# Shaping a helical minibinder against a ribosome-associated protein

An arginine lies on the exposed strands of this target, an HPF/RaiA family ribosome-associated protein from Bacteroidota, with aromatic and acidic side chains around it. The starting design, a 94-residue minibinder, laid a helix across that surface. Every structure and outcome described here was computed, and none was tested at the bench.

Target sequence: MKYTENYEGIKLDVQAVDINVDAAVQERIRKLLSRLGRYYRGITHADVYLEDKDTKSTKQKQVSIRLGVAGQDPFAAEYGDEFMALLAAVEEKLRRQLEKR

Starting binder sequence: SRRERRLARLLIRVARDKDDPAKQRRTIRRAVREAERIGAPVAAEVRRLLRLEREGRSAEEIAFEARRLIVRLAERHGISIKEIREEEERRRRQ

This is the structural model for those sequences.
Amino acid sequence: MKYTENYEGIKLDVQAVDINVDAAVQERIRKLLSRLGRYYRGITHADVYLEDKDTKSTKQKQVSIRLGVAGQDPFAAEYGDEFMALLAAVEEKLRRQLEKR
Amino acid sequence: SRRERRLARLLIRVARDKDDPAKQRRTIRRAVREAERIGAPVAAEVRRLLRLEREGRSAEEIAFEARRLIVRLAERHGISIKEIREEEERRRRQ
Repeated sequence: MKYTENYEGIKLDVQAVDINVDAAVQERIRKLLSRLGRYYRGITHADVYLEDKDTKSTKQKQVSIRLGVAGQDPFAAEYGDEFMALLAAVEEKLRRQLEKR
Repeated sequence: SRRERRLARLLIRVARDKDDPAKQRRTIRRAVREAERIGAPVAAEVRRLLRLEREGRSAEEIAFEARRLIVRLAERHGISIKEIREEEERRRRQ
């Protein structure tokens, strides 16, 4: 699954290889962008990668996000069991990086 | 094509090697050499991985960029990401 949209002036590019991303996760990504965008006005795009690795030996979800800003782009990645929790953790890491600017 | 498939396998390895930055660096250099044989725009896209490494960006971010590039290559050249990942996993275990 792959999609792009312009959300509140931010170009959102989501890549979710070999999985269906349900509406709740998609809305949580938008909420993440809305909150960070109100916190920091210079975000122009967001590149999101989602993976749900489910093999015989490995069961693990991944969320990675890079934000496009002037200067060095904030980036965070988290691995774990649930996309909603991973998105919250990634959001906090990104917020801390934006805070240092 | 065969060159693009080979490049896709190398990029999968770049993403896999995030826990071994020295190995990841070596795999990036191999990917750049292969991409240069293919030419623009692929060569420029893959050289971005090397630039991120030289700028001190984390191995995790480099892996992320490699994953994004794999998706782009697969779309451009009609490559199955699933098949290439399975092929690379088989080669790894041998």

At the start, the binder's helix 4 made most of the contacts. Its Phe64 rested against the target's Asp47, Tyr49, Ser64, Arg66 and Phe75, while its Glu61 and Glu65 formed salt bridges with target Arg66. Each variant was built on the best design so far, called the baseline, and compared with it. All mutations refer to the binder.

## 1. R67Q and R85Q

Binder Arg67, in helix 4, lay against target Tyr49. Binder Arg85, in helix 5, hydrogen-bonded to the same tyrosine and formed a salt bridge with target Glu51. Replacing both with glutamine was predicted to strengthen binding, and this variant became the baseline.

Gln67 kept the packing and added a hydrogen bond to target Gln62, while Gln85 hydrogen-bonded to Glu51. Binder Glu86 and Glu89 also reached target Thr55, although binder Glu60 lost its hold on target Tyr79. Glutamine can both donate and accept hydrogen bonds, which may suit this polar patch, but neither mutation can be credited alone.

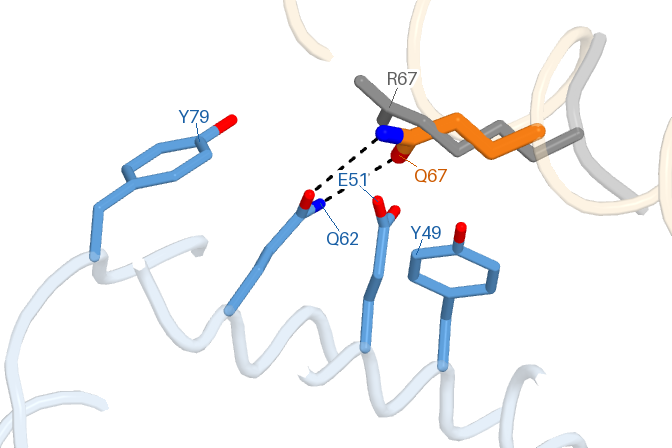
R67Q is shown near target Tyr49, Glu51 and Gln62, with the old side chain gray, the new one orange and target residues blue. These views use one predicted model apiece and draw its polar contacts as dashes; only those that persist from model to model count as bonds in the text.

## 2. E61Y

In the new baseline, Glu61 of helix 4 packed on target Phe75 but no longer bridged to Arg66. The tyrosine variant was a better predicted binder and was carried forward.

Tyr61 packed on both target residues and hydrogen-bonded to Arg66. Its ring offers a broad surface to arginine and phenylalanine, and its hydroxyl can accept a hydrogen bond. That combination probably outweighed the contacts that binder Phe64 and Arg68 lost with target Asp47.

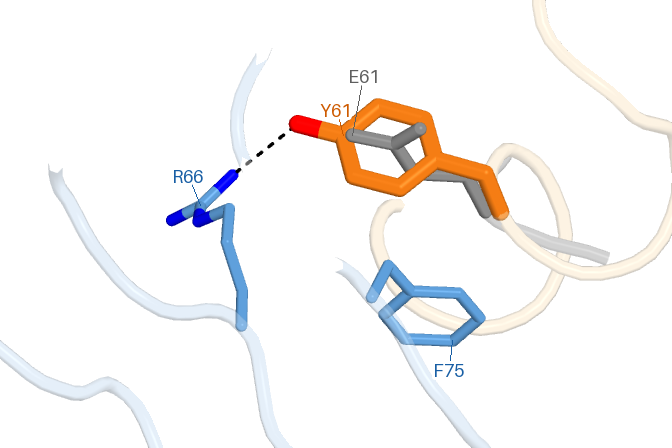
E61Y is shown beside target Arg66 and Phe75.

## 3. R68F

Arg68, in helix 4, formed a salt bridge with target Asp13 and packed on Gln15 and Asp47, while sitting near the like charge of target Arg66. Phenylalanine here was predicted to be highly damaging, so the baseline stayed.

Phe68 packed on target Gln15, Asp47 and Tyr49, but the salt bridge was gone. Pairing with this acidic patch apparently mattered more than relieving the repulsion from Arg66.

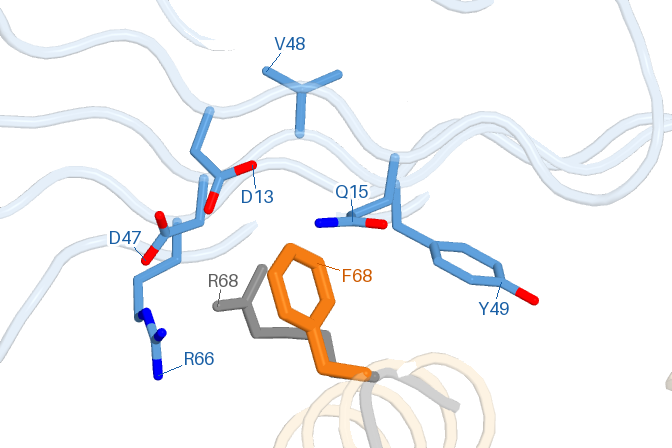
R68F is shown among target Asp13, Gln15, Asp47, Tyr49 and Arg66.

## 4. E65D and V71I

Both positions lie in helix 4. Glu65 formed a salt bridge with target Arg66, and Val71 only grazed target Gln15, Val17 and Tyr49. Predicted binding was essentially unchanged, and the pair was not adopted.

Asp65 preserved the salt bridge, and Ile71 packed more fully against the same neighbors. Both mutations conserved the side chain's chemistry, which may explain why they were tolerated. The added packing brought no evident net gain.

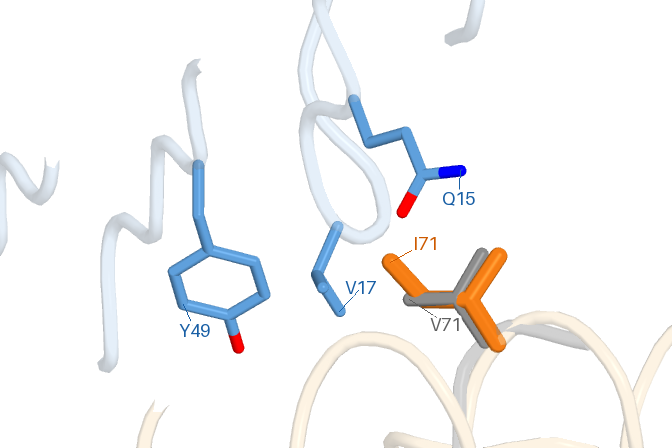
V71I is shown against target Gln15, Val17 and Tyr49.

## 5. E65Q and R93W

This variant neutralized Glu65, the partner of target Arg66, and put tryptophan in place of helix 5's Arg93, which made only faint contact with target Ser57. It was a much poorer predicted binder and was discarded.

The binder could not be placed reliably on the target, so there were no new contacts to interpret. Losing the negative charge beside Arg66 is a plausible cause, though the bulky tryptophan could also have contributed.

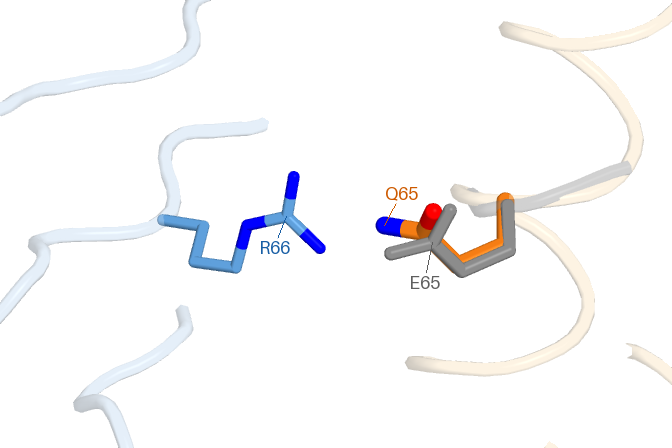
E65Q is shown near target Arg66, with the variant laid onto the earlier design's pose.

## 6. V71E, I81W and E89Y

Binder Val71 lightly touched target Gln15, Val17 and Tyr49. In helix 5, Ile81 packed on target Val17, and Glu89 hydrogen-bonded to Thr55 and Ser57 in a target loop. Together the mutations were predicted to weaken binding greatly, and none was kept.

Glu71 gained a salt bridge with target Lys2 and a hydrogen bond to Gln15, but neither new aromatic residue found a lasting contact. Binder Tyr61 and Gln67 also lost their hydrogen bonds to the target. The new polar contacts presumably could not repay these losses.

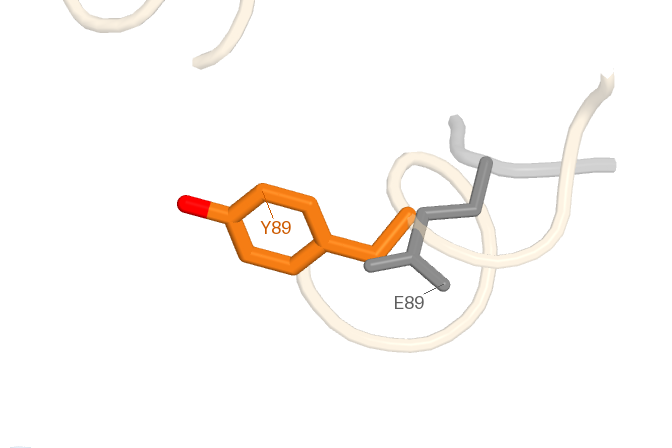
E89Y is shown with the old binder laid onto the new pose and no target residue close enough to draw.

## 7. Y61W

Binder Tyr61 packed on target Arg66 and Phe75 and hydrogen-bonded to the arginine. Tryptophan was predicted to be very harmful, and tyrosine was retained.

Trp61 still packed on both and also reached target Asp73, but the hydrogen bond disappeared and the binder shifted. This single mutation suggests that an aromatic ring is not sufficient here. Tyrosine's hydroxyl, its smaller size or both probably mattered.

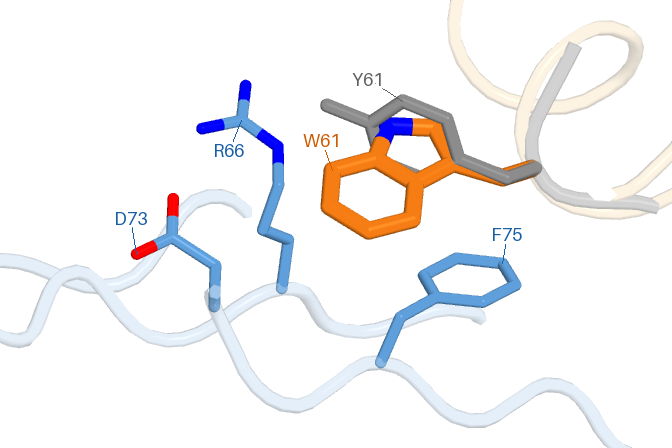
Y61W is shown beside target Arg66, Asp73 and Phe75.

## 8. Q67Y

Binder Gln67 lay on target Tyr49 and, in this baseline, hydrogen-bonded to target Glu51 and Gln62. With tyrosine in its place, predicted binding was sharply reduced, so the mutation was dropped.

No trustworthy arrangement of the complex emerged. A rigid ring may have been unable to fit where the slim, flexible amide had satisfied its polar neighbors.

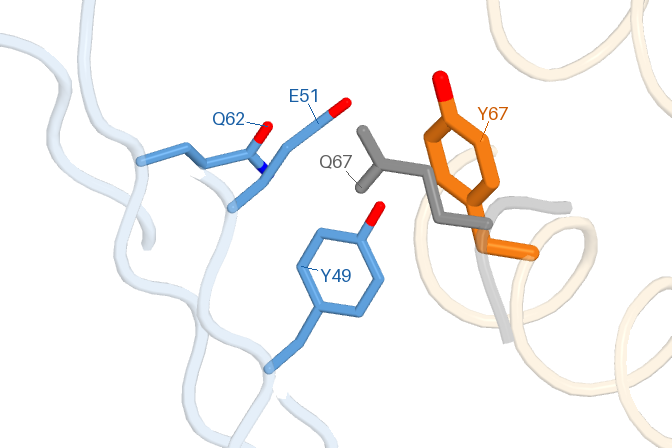
Q67Y is shown with target Tyr49, Glu51 and Gln62.

## 9. K18L, R68Q and V71N

Lys18, in a binder loop, packed on target Tyr79. Binder Arg68 paired with target Asp13, and Val71 brushed the surface around target Gln15. The combination was predicted to be strongly damaging and was set aside.

Leu18 and Asn71 barely reached the target, Gln68 made no stable contact, and the hydrogen bonds from binder Tyr61 and Gln67 vanished. The result agrees with R68F in suggesting a need for positive charge at position 68, although the other mutations may share the blame.

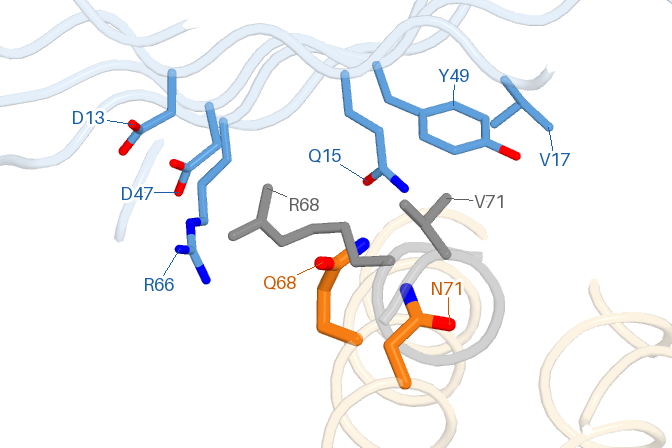
R68Q and V71N are shown near target Asp13, Gln15, Val17, Asp47 and Tyr49.

## 10. R57K, E65K and E75F

Arg57, in a binder loop, packed on target Gln72. In helix 4, Glu65 bridged to target Arg66 and Glu75 just reached target Lys2. This variant was a far poorer predicted binder, and the baseline stood.

The binder shifted, none of the new side chains held a steady contact, and binder Tyr61 lost its hydrogen bond. E65K is the natural suspect because it replaced attraction to Arg66 with a like charge, but it was not tested alone.

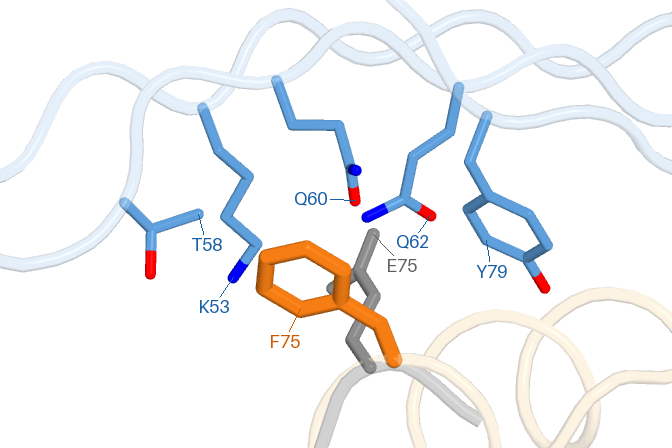
E75F is shown with target Lys53, Thr58, Gln60, Gln62 and Tyr79, the old binder laid onto the new pose.

## 11. E75R and R76E

These mutations swapped neighboring charges in helix 4, where Glu75 barely met target Lys2 and Arg76 had no consistent target contact. The swap was predicted to be advantageous and became the baseline.

Neither new residue engaged the target steadily. Farther along the binder, Gln85 packed on target Lys53 and Glu89 formed a salt bridge with it. The benefit may have been indirect, through the seating of helix 5, since contacts at the mutated positions do not explain it.

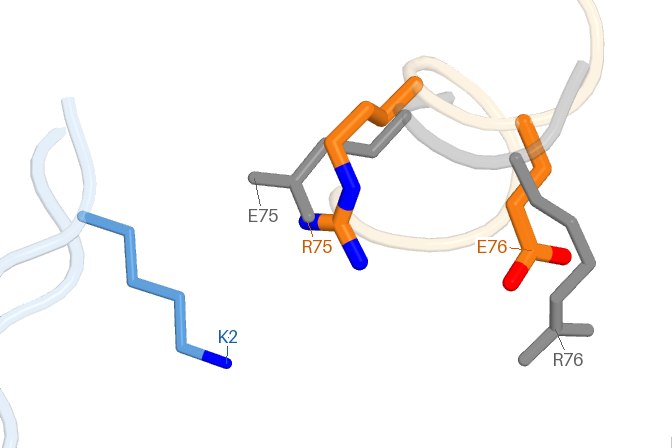
E75R and R76E are shown with target Lys2.

## 12. V42A, E45R and I84A

Val42 and Glu45 in helix 3 and Ile84 in helix 5 had no regular contact with the target. Predicted binding was improved by mutating them together, and all were carried forward.

The replacements made no steady target contacts either, leaving the gain unexplained. Alanine and arginine both favor helices, so an effect on the binder's own fold is possible.

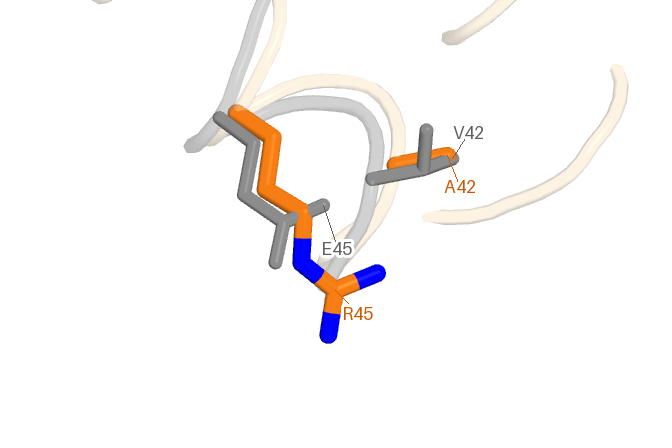
V42A and E45R are shown with no target residue near enough to draw.

## 13. R57K

Binder Arg57 now packed on target Gln72 and hydrogen-bonded to the backbone of Asp73. Lysine was predicted to be harmless but no real advance, so arginine stayed.

Lys57 lost both interactions, and binder Gln67 lost its hydrogen bond to target Glu51. These contacts therefore seemed dispensable. This also makes R57K a less likely cause of the drop in variant 10, although the baseline differed.

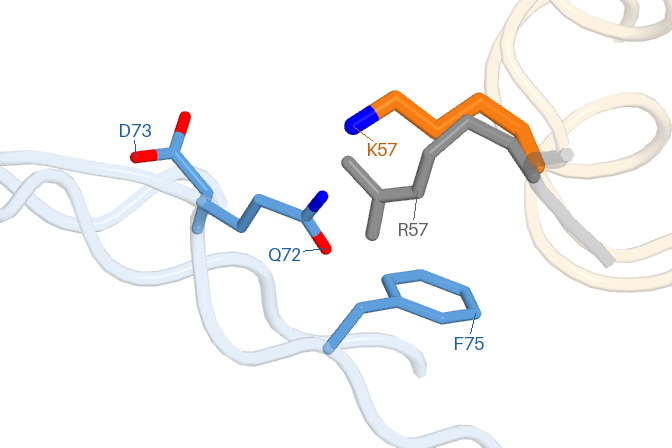
R57K is shown near target Gln72, Asp73 and Phe75.

## 14. Y61W and R93T

Binder Tyr61 still engaged target Arg66 and Phe75, and binder Arg93 now hydrogen-bonded to target Ser57. The two mutations were predicted to weaken binding severely and were not kept.

Trp61 again packed on target Arg66, Asp73 and Phe75 without the hydrogen bond, while the short Thr93 lost touch with the target. Given variant 7, the tryptophan alone could account for the result, which leaves the effect of R93T uncertain.

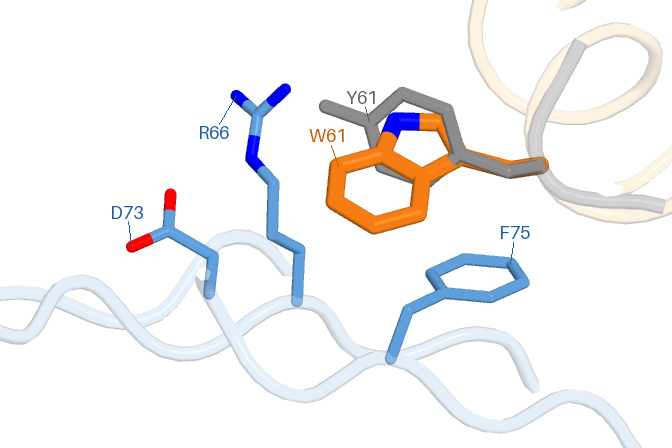
Y61W is shown with target Arg66, Asp73 and Phe75.

## 15. E60N, Y61F and Q85L

Glu60, in helix 4, skimmed target Phe75, Ala77 and Tyr79, next to binder Tyr61 and its hydrogen bond to target Arg66. Binder Gln85 hydrogen-bonded to target Glu51 and packed on Lys53. Predicted binding was greatly reduced, leaving the baseline in place.

The binder took a different pose, with Asn60 on target His45, Phe61 on target Gln15 and Leu85 lacking a stable partner. Removing the polar groups at positions 61 and 85 may have released the original arrangement, but the individual effects cannot be separated.

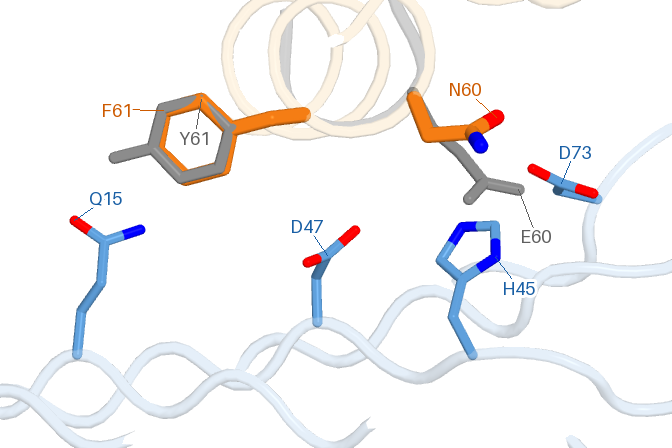
E60N and Y61F are shown with target Gln15, His45, Asp47 and Asp73, the old binder laid onto the new pose.

## 16. E65W, V71A and E89G

Binder Glu65 paired with target Arg66, and Val71 remained in light contact around target Gln15. Binder Glu89 hydrogen-bonded to Thr55, Ser57 and Thr58 of the target loop. The variant was predicted to be highly damaging and was rejected.

Trp65 packed on Arg66 without a salt bridge, Ala71 only grazed Gln15, and Gly89 lost the loop contacts. Binder Tyr61 also traded its hydrogen bond to Arg66 for one to target Asp73. Losing both carboxylates probably hurt, and glycine may have loosened helix 5.

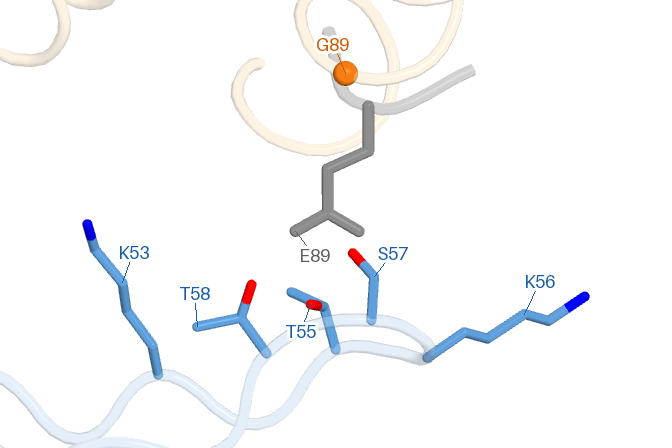
E89G is shown beside target Lys53, Thr55, Lys56, Ser57 and Thr58.

## 17. L73I and K82E

Leu73, in helix 4, had no persistent target contact, while Lys82, in helix 5, hydrogen-bonded to the backbone of target Asp54. This variant was a much poorer predicted binder and was not adopted.

The binder docked differently, with Glu82 against target Lys93 and Gln97 and bridging to that lysine. Ile73 still made no steady contact. Glutamate cannot donate a hydrogen bond as lysine does, and its charge may have clashed with Asp54, though L73I could also have disturbed the fold.

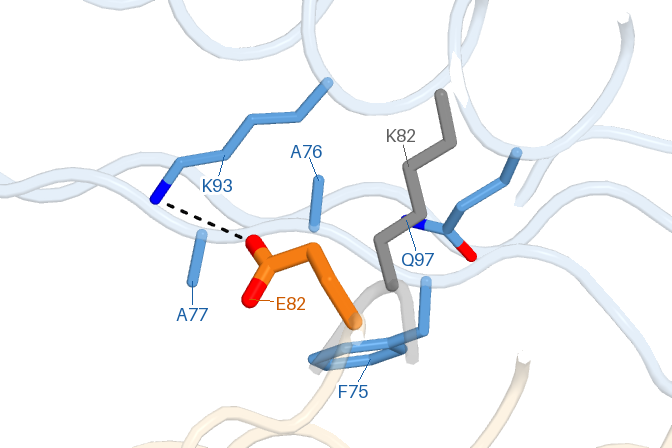
K82E is shown with target Phe75, Ala77, Lys93 and Gln97, the old binder laid onto the new pose.

## What this target wants from a binder

The best design was variant 12, a far better predicted binder than the start, with a confidently modelled interface. It carried V42A, E45R, E61Y, R67Q, E75R, R76E, I84A and R85Q.

Final binder sequence: SRRERRLARLLIRVARDKDDPAKQRRTIRRAVREAERIGAPAAARVRRLLRLEREGRSAEYIAFEAQRLIVRLAREHGISIKEAQEEEERRRRQ

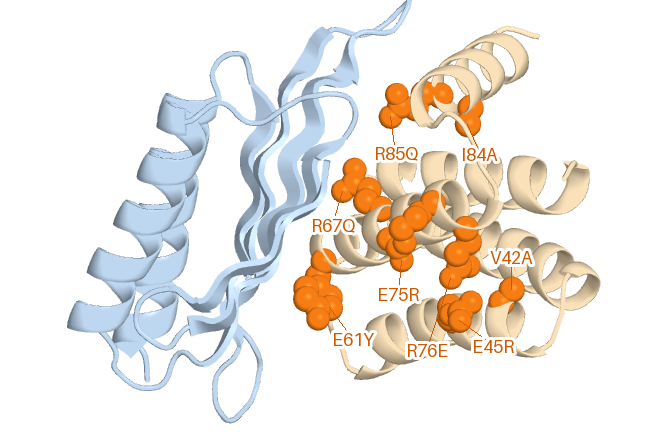
The final complex is shown with the target pale blue, the binder pale orange and side chains that differ from the start as orange spheres.

The predictions favor surrounding target Arg66 with complementary groups from helix 4: a tyrosine at binder position 61 that packs and hydrogen-bonds, and an acid at 65. Binder Phe64 lay between them, against target Tyr49, Ser64, Arg66 and Phe75, but was never mutated, so its importance is inferred from its contacts alone. The predictions also favor glutamine at 67, facing target Tyr49, Glu51 and Gln62, and arginine at 68, facing target Asp13 and Asp47.

Along helix 5, they favor keeping Ile81 against target Val17, and the polar Lys82, Gln85 and Glu89 against the target's stretch from Glu51 to Thr58. That evidence is weaker because these positions only changed alongside others. Binder Arg57 appeared replaceable by lysine, and position 71 accepted isoleucine in a conservative pair.

The predictions most clearly disfavor tryptophan at 61, tyrosine at 67 and phenylalanine at 68, each of which was tested alone. Every variant that removed the acid at 65 also fared badly, though always with other mutations present. On this surface, the predictions favor matched charges and hydrogen bonds over aromatic bulk that displaces them.